The starting design is a nanobody modelled against an archaeal Rieske domain-containing protein, with its CDR2 and CDR3 loops resting on a target helix that begins acidic and turns hydrophobic.

Starting nanobody: EVQLQASGGGLVQPGGSLRLSCAASGISSFNYATSWYRQAPGKQREVVATILKSGGTVYQDSVEGRFTISRDMAKNTVYLQMNSLKPEDTAVYFCNALRARGGRLNYWGQGTQVTVSS

Target: MEYGKIWFGEDSESEEEPKRDRTFFERVEHRKYRTPDGDTVKVKITEYEVKILYSNGAVEIISIEKLRVCPECLKEGLLPFTSSHVCPIHGIGTIPYDPDDFYAMEVAFNK

Predicted structure:
Amino acid sequence: MEYGKIWFGEDSESEEEPKRDRTFFERVEHRKYRTPDGDTVKVKITEYEVKILYSNGAVEIISIEKLRVCPECLKEGLLPFTSSHVCPIHGIGTIPYDPDDFYAMEVAFNK
Amino acid sequence: EVQLQASGGGLVQPGGSLRLSCAASGISSFNYATSWYRQAPGKQREVVATILKSGGTVYQDSVEGRFTISRDMAKNTVYLQMNSLKPEDTAVYFCNALRARGGRLNYWGQGTQVTVSS
């Protein structure tokens, strides 16, 4: 059974890993989220940081080592990235950003 | 190559309990984000529960409070404890371990049938 949406950013299903996939290509990934008031926020994810572009042109940058995720915000399609240990919207504890866990949560919440 | 084997399914009455196991072989350490999926006849496969590498858990709304996902690193096994089972939980259950980077490997186990029937 082919599941089609298990991982993101590529349509290839590879049984064999490329020899340089994790060390060579620090892929730039893009996401869109909403604010609680319904505005749209664009996010650029790199190996080193997350850049958050608000609709009014303001920019917020969070380095990867300080980056945290609110799972409830992610589930609701709200901006999930923060440097706070407590989600400012939901009041729950945030978790450190891990690319594998983040992708797993995206899968879990979109199905 | 990593292989996953789902087991523990069966026939149970409404309100009953089952524990599913997802055992990994072909690997010395099973530290992957791991999900249980289920697929009922005529329906699309849906994610039911996920345990993160960090240990955090995510549940589908319809099972939260009834199902518990857990991991035993010593046994390379992920469990799904299913309590207060309902007829709508009837499905084939699958486990999946994934790695989002480094080749995007997705490992699926064979399914195990869960039937909840009076």

Numbering runs sequentially along each chain, not by an antibody scheme. Binder Lys53 forms salt bridges with target Asp98 and Asp100, while binder Leu52, Val58 and Leu98 cover target Met105, Phe109 and Tyr103, respectively. All structures and outcomes here are computed, so real binding may differ. Each candidate is made from, and compared with, the best design so far, called the parent.

L52W replaces the CDR2 leucine lying against target Asp101 and Met105. Which way does predicted binding move? Downward, so the parent stays. Tryptophan reaches the same residues, but the binder shifts and loses contacts with target Lys75, Tyr103 and Ala108. The ring is probably too bulky here.

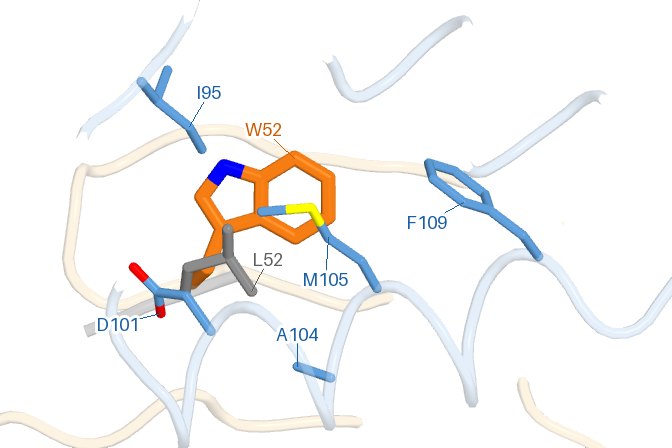
L52W near target Asp101 and Met105, with the old side chain gray, the new one orange and target residues blue. Only one of the repeated predictions is pictured each time, with dashes for its possible hydrogen bonds; the text counts only contacts that most of the models share.

K53R alters the salt-bridging lysine, V58Q the valine on target Phe109, and L98F the leucine on target Tyr103 and Ala104. Does this candidate deserve priority? No, predicted binding falls. Arginine keeps both salt bridges and glutamine still meets target Phe109, while phenylalanine trades target Ala104 for Asp100. Binder Ala100 and Arg101 lose their packing, which suggests a disturbed CDR3, though no single edit can be blamed.

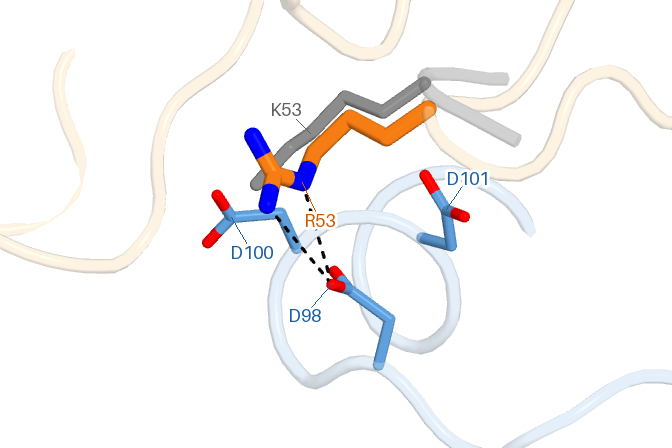
K53R beside target Asp98, Asp100 and Asp101.

A33V enlarges a CDR1 alanine that grazes target Asp101 and Ala104, and A100V a CDR3 alanine touching target Asp100 and Tyr103. Which is expected to bind more tightly, candidate or parent? The candidate, which becomes the parent. Binder Val33 settles against target Asp100, Asp101 and Ala104, and binder Val100 adds target Pro99. The extra methyl groups plausibly fill small gaps, though their contributions cannot be separated.

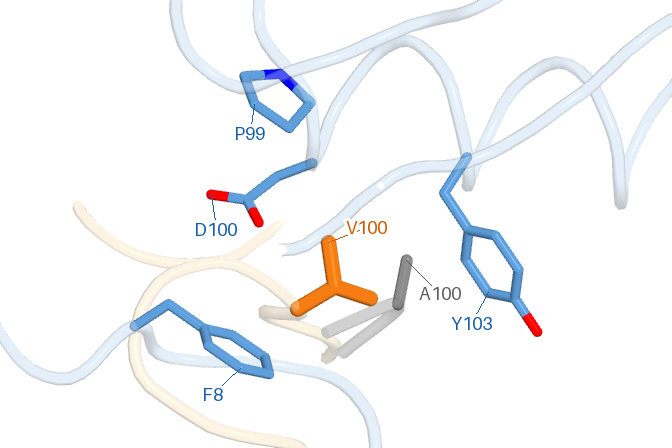
A100V with target Pro99, Asp100 and Tyr103.

V33Y and V100R replace those newly packed valines, and G103K a CDR3 glycine skimming target Gly9 to Asp11. Is binding going to suffer or benefit? It is predicted to suffer, and the valines stay. Tyrosine exchanges target Asp101 for Tyr103, arginine loses target Pro99, and lysine finds no lasting partner. Long side chains may fit poorly so close to the helix.

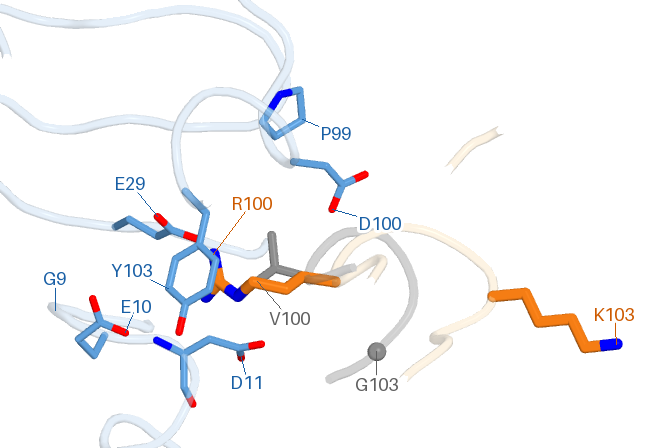
V100R and G103K with target Gly9 to Asp11, Pro99, Asp100 and Tyr103.

S54A removes a CDR2 hydroxyl bonded to target Asp101, G56Y replaces a glycine with no stable contact, and R101S removes an arginine that touches target Pro99 and pairs with Asp98. Which way does modelled binding go? Upward, and all three edits carry forward. Binder Tyr56 reaches target Pro71, binder Ser101 adds a hydrogen bond to target Asp100, and the alanine keeps a backbone bond to target Asp101. Together, the gains apparently outweigh the lost polar contacts.

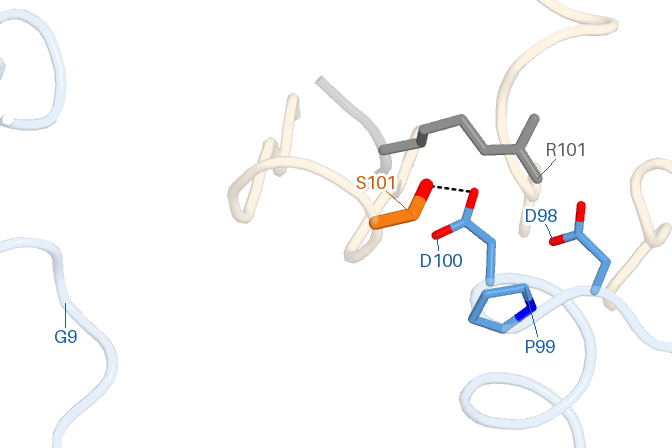
R101S near target Asp98, Pro99 and Asp100.

L52S shortens the leucine on target Asp101 and Met105. Should it be made ahead of the parent? No, predicted binding falls sharply. The binder can no longer be placed reliably, so there are no new contacts to read. A small polar residue probably cannot replace leucine's hydrophobic packing.

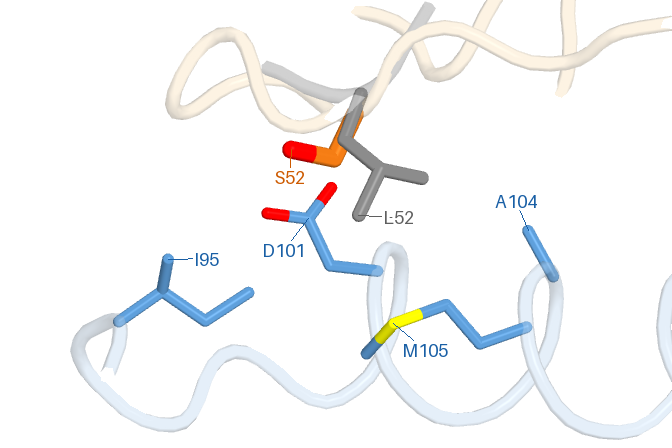
L52S with target Ile95, Asp101, Ala104 and Met105.

V33Y, now alone, replaces the valine against target Asp100, Asp101 and Ala104. Which version has the tighter predicted binding? The parent, by a wide margin. Tyrosine again meets target Tyr103 instead of Asp101, and the binder moves, suggesting too little room for a ring.

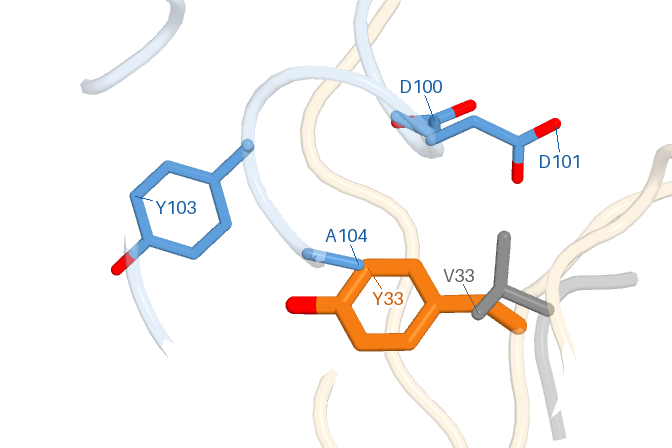
V33Y among target Asp100, Asp101, Tyr103 and Ala104.

Y56E, L98K and V100N put polar groups where the binder touches target Pro71, Tyr103 and Pro99. Will this candidate bind any worse? Yes, in the prediction, and it is dropped. Glutamate only brushes target Ile95, lysine has no steady partner, and asparagine keeps just the backbone bond to target Asp100. Lost nonpolar packing is the likely cost.

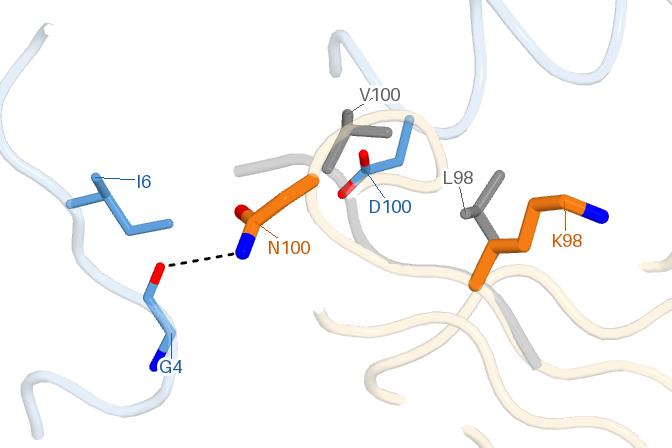
V100N and L98K with target Gly4, Ile6 and Asp100, the old binder overlaid on the new pose.

S28T and F30S change CDR1 residues without stable target contacts, while V58I extends the valine on target Ala108 and Phe109. Where does predicted binding head? Upward, making this the parent. Isoleucine also reaches target Met105, and the CDR1 pair remains unengaged. Fuller coverage of the hydrophobic patch is a plausible reason, but this candidate does not isolate it.

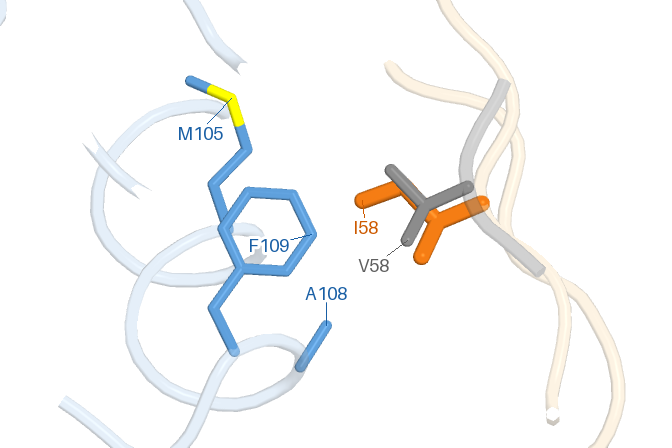
V58I beside target Met105, Ala108 and Phe109.

S35R changes an unengaged CDR1 serine, L52M the leucine on target Asp101 and Met105, and S101H the serine on target Pro99 and Asp100. Is this one to prioritize? No, computed binding drops steeply. Arginine scarcely reaches target Val107, methionine adds target Ala104, and histidine keeps only the backbone bond to target Asp100. Losing the serine's hydrogen bond and packing may contribute.

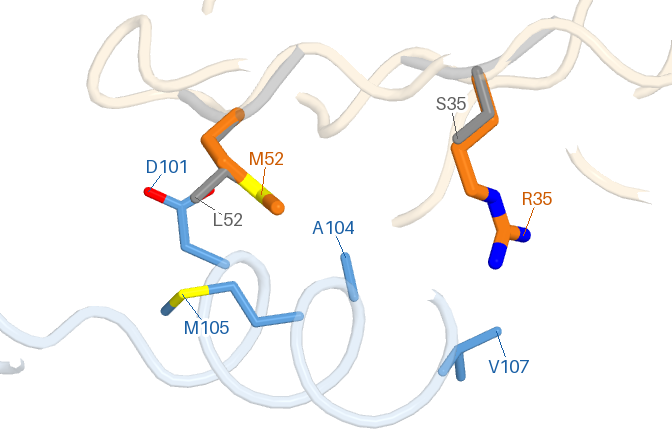
L52M and S35R with target Asp101, Ala104, Met105 and Val107, the old binder overlaid on the new pose.

S29I replaces another CDR1 serine with no steady hold on the target. Which is modelled to bind more tightly? The candidate, so the edit is kept. Isoleucine makes no stable target contact either, and the contacts do not explain the gain.

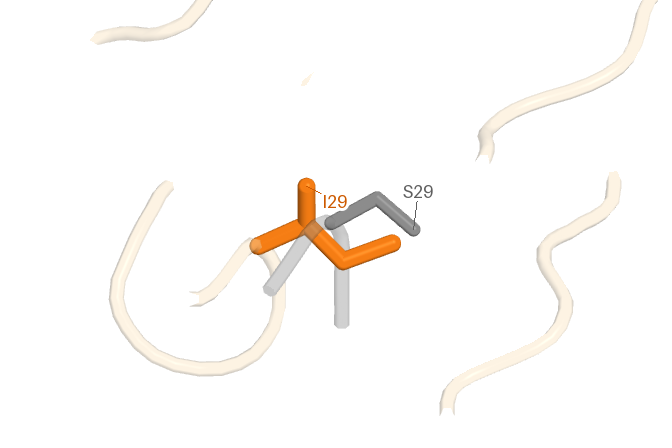
S29I, with no target residue near enough to draw.

R99Y replaces a CDR3 arginine resting on target Asp100. Is the candidate expected to bind worse or better? Worse, so arginine stays. Tyrosine hardly meets that aspartate, and binder Leu98 loses target Tyr103. A flexible, positive side chain probably suits this acidic spot better.

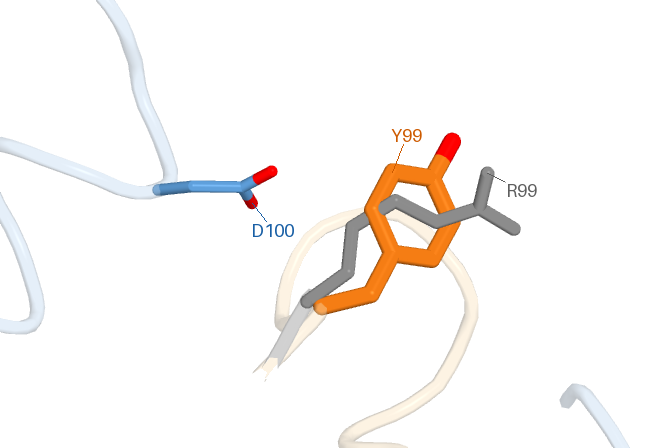
R99Y near target Asp100, the old binder overlaid on the new pose.

A54Y enlarges the CDR2 alanine that touches target Ile95 and makes a backbone bond to Asp101. How does predicted binding respond? It declines, and the edit is dropped. Tyrosine keeps both contacts and adds target Pro96, but binder Lys53 loses its packing against target Asp101. The ring may gain its contact by displacing the loop.

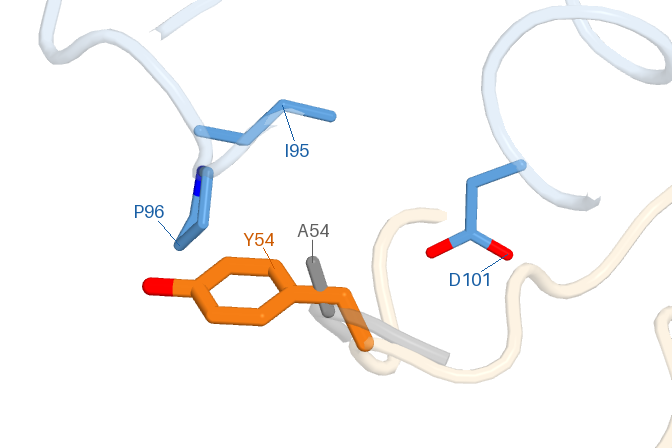
A54Y with target Ile95, Pro96 and Asp101.

K53W removes the lysine paired with target Asp98 and Asp100, and S101G the hydroxyl bonded to target Asp100. Should this candidate move up the queue? No, predicted binding is far weaker. The binder adopts a different pose, with tryptophan on target Arg20 and glycine just grazing target Thr23 and Asp100. The lost polar contacts probably helped set its orientation.

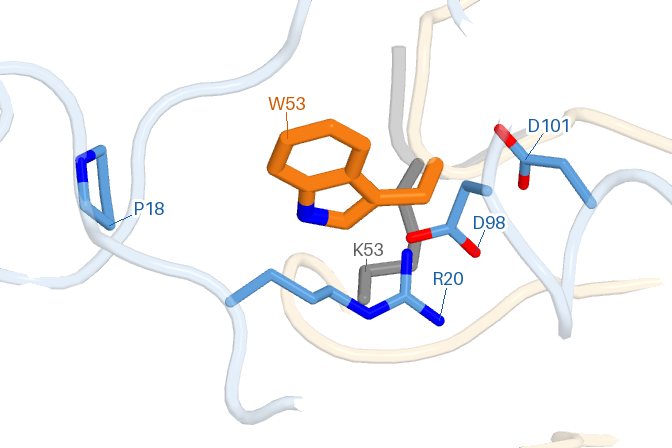
K53W with target Pro18, Arg20, Asp98 and Asp101, the old binder overlaid on the new pose.

I58V trims the isoleucine on target Met105, Ala108 and Phe109, while R99Y and V100I change two residues against target Asp100. Does candidate or parent bind more tightly in the model? The parent, by far. Valine gives up target Met105 and tyrosine nearly leaves target Asp100, whereas binder Ile100 preserves the old contacts. The drop exceeds that of R99Y alone, suggesting an added cost from one or both other edits.

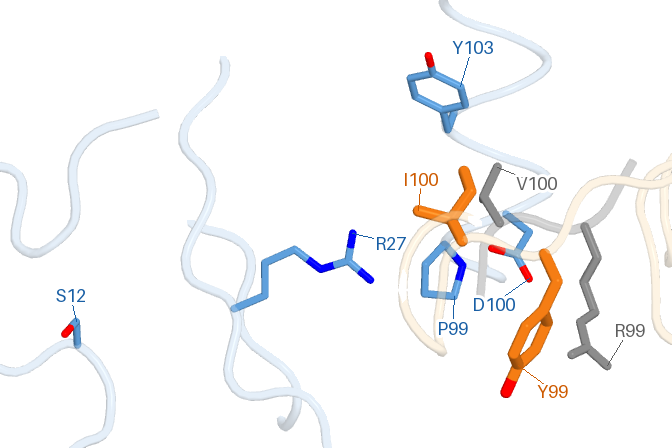
V100I and R99Y near target Pro99, Asp100 and Tyr103.

L52I reshapes the leucine on target Asp101 and Met105, Y59R changes an unengaged CDR2 tyrosine, and S101L replaces the serine bonded to target Asp100. Does predicted binding weaken or hold up? It weakens greatly, and the parent stands. Isoleucine keeps leucine's partners and arginine finds none. Binder Tyr56 trades target Ile95 for Glu72 and Phe109. Target Asp100 loses the serine's side-chain bond and the packing of binder Arg99 and Val100, which may be the main damage.

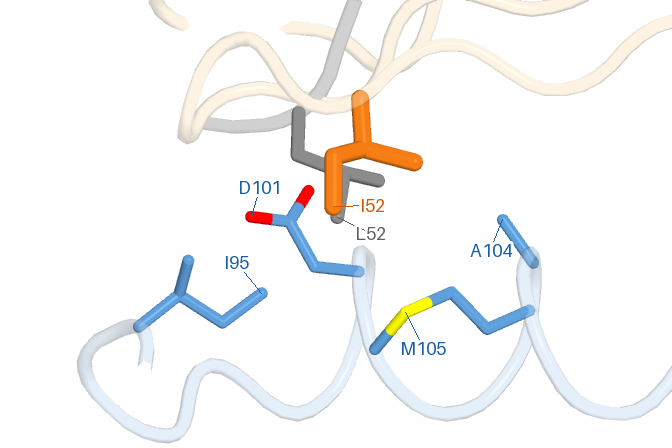
L52I among target Ile95, Asp101, Ala104 and Met105.

Y56F removes the hydroxyl from the ring on target Pro71 and Ile95, and Y59E makes the unengaged tyrosine acidic. Which direction does computed binding take? Downward, so neither is kept. Phenylalanine retains both partners and glutamate has none, leaving the contacts uninformative. Added negative charge may be unwelcome near this acidic surface.

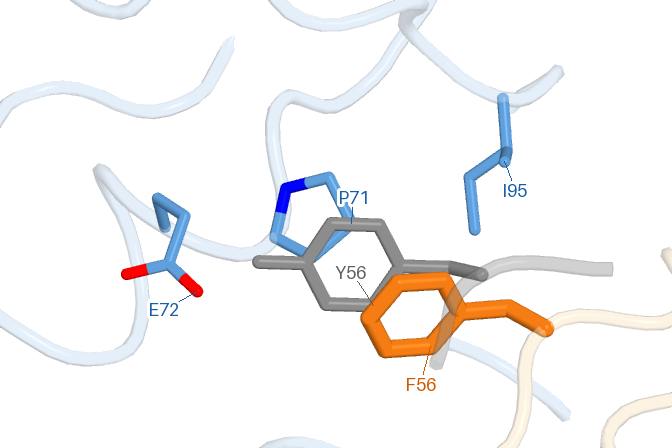
Y56F beside target Pro71, Glu72 and Ile95.

V33I lengthens the valine on target Asp100 and Ala104, and N106D changes a CDR3 asparagine that brushes target Phe8 and Gly9. Is there reason to prioritize it? Not particularly, since predicted binding is about the same, and the parent stays. Isoleucine holds the same partners, aspartate has none, and binder Leu98 and Arg99 lose their packing. One extra carbon seems tolerable at binder position 33.

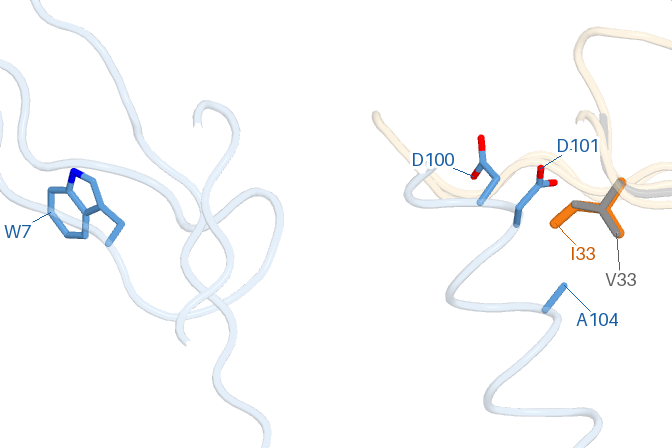
V33I with target Trp7, Asp100, Asp101 and Ala104.

L52R and L98Y replace the leucine on target Asp101 and Met105 and the one on target Tyr103. Which design is predicted to bind more tightly? The parent, by a long way. No reliable pose emerges for the candidate. Burying a charge against the methionine could be costly, although the tyrosine may share responsibility.

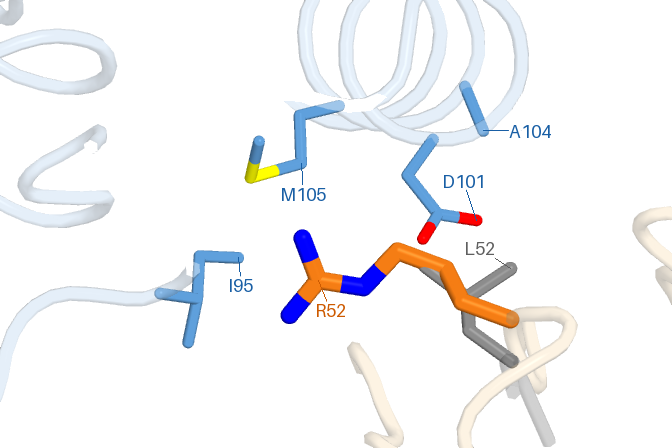
L52R with target Ile95, Asp101, Ala104 and Met105.

The best design overall carries S28T, S29I, F30S, A33V, S54A, G56Y, V58I, A100V and R101S. It has a confidently modelled interface and is predicted to bind far better than the start.

Final nanobody: EVQLQASGGGLVQPGGSLRLSCAASGITISNYVTSWYRQAPGKQREVVATILKAGYTIYQDSVEGRFTISRDMAKNTVYLQMNSLKPEDTAVYFCNALRVSGGRLNYWGQGTQVTVSS

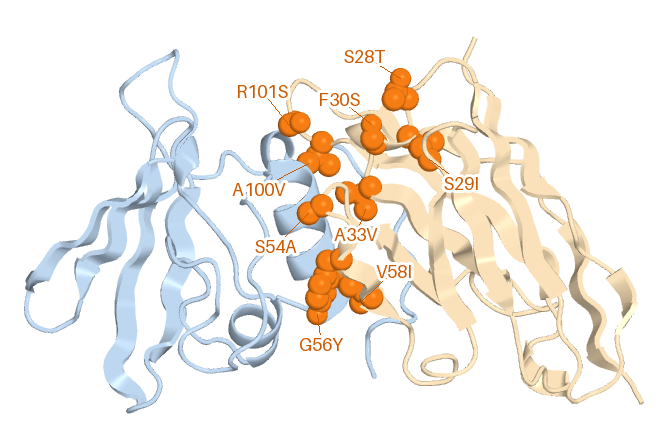
The final complex, with the target pale blue, the binder pale orange and side chains that differ from the start as orange spheres.

Against this target, the predictions favor a polar grip on the acidic start of the helix. Binder Lys53 supplies positive charge to target Asp98 and Asp100, binder Ser101 offers the latter a small hydrogen-bonding group, and binder Arg99 lies against it. Backbone bonds to target Asp100 and Asp101 complete the grip, while the framework and binder Arg104 add contacts with the target's N-terminal loop.

Around that grip, they favor closely fitted nonpolar side chains: binder Leu52 on target Met105, binder Ile58 across target Met105, Ala108 and Phe109, binder Leu98 and Val100 on target Tyr103, and valine or isoleucine at binder position 33. Alanine suits binder position 54, and binder Tyr56 covers target Pro71 and Ile95. Binder Ile29 is favored too, for no evident structural reason.

The predictions argue against large rings at binder positions 33, 52, 54 and 99, and against replacing binder Leu52, since every candidate that does so fares worse. On the weaker evidence of combined edits, they also discourage making the nonpolar contacts polar or giving up binder Lys53, Leu98 or Ser101.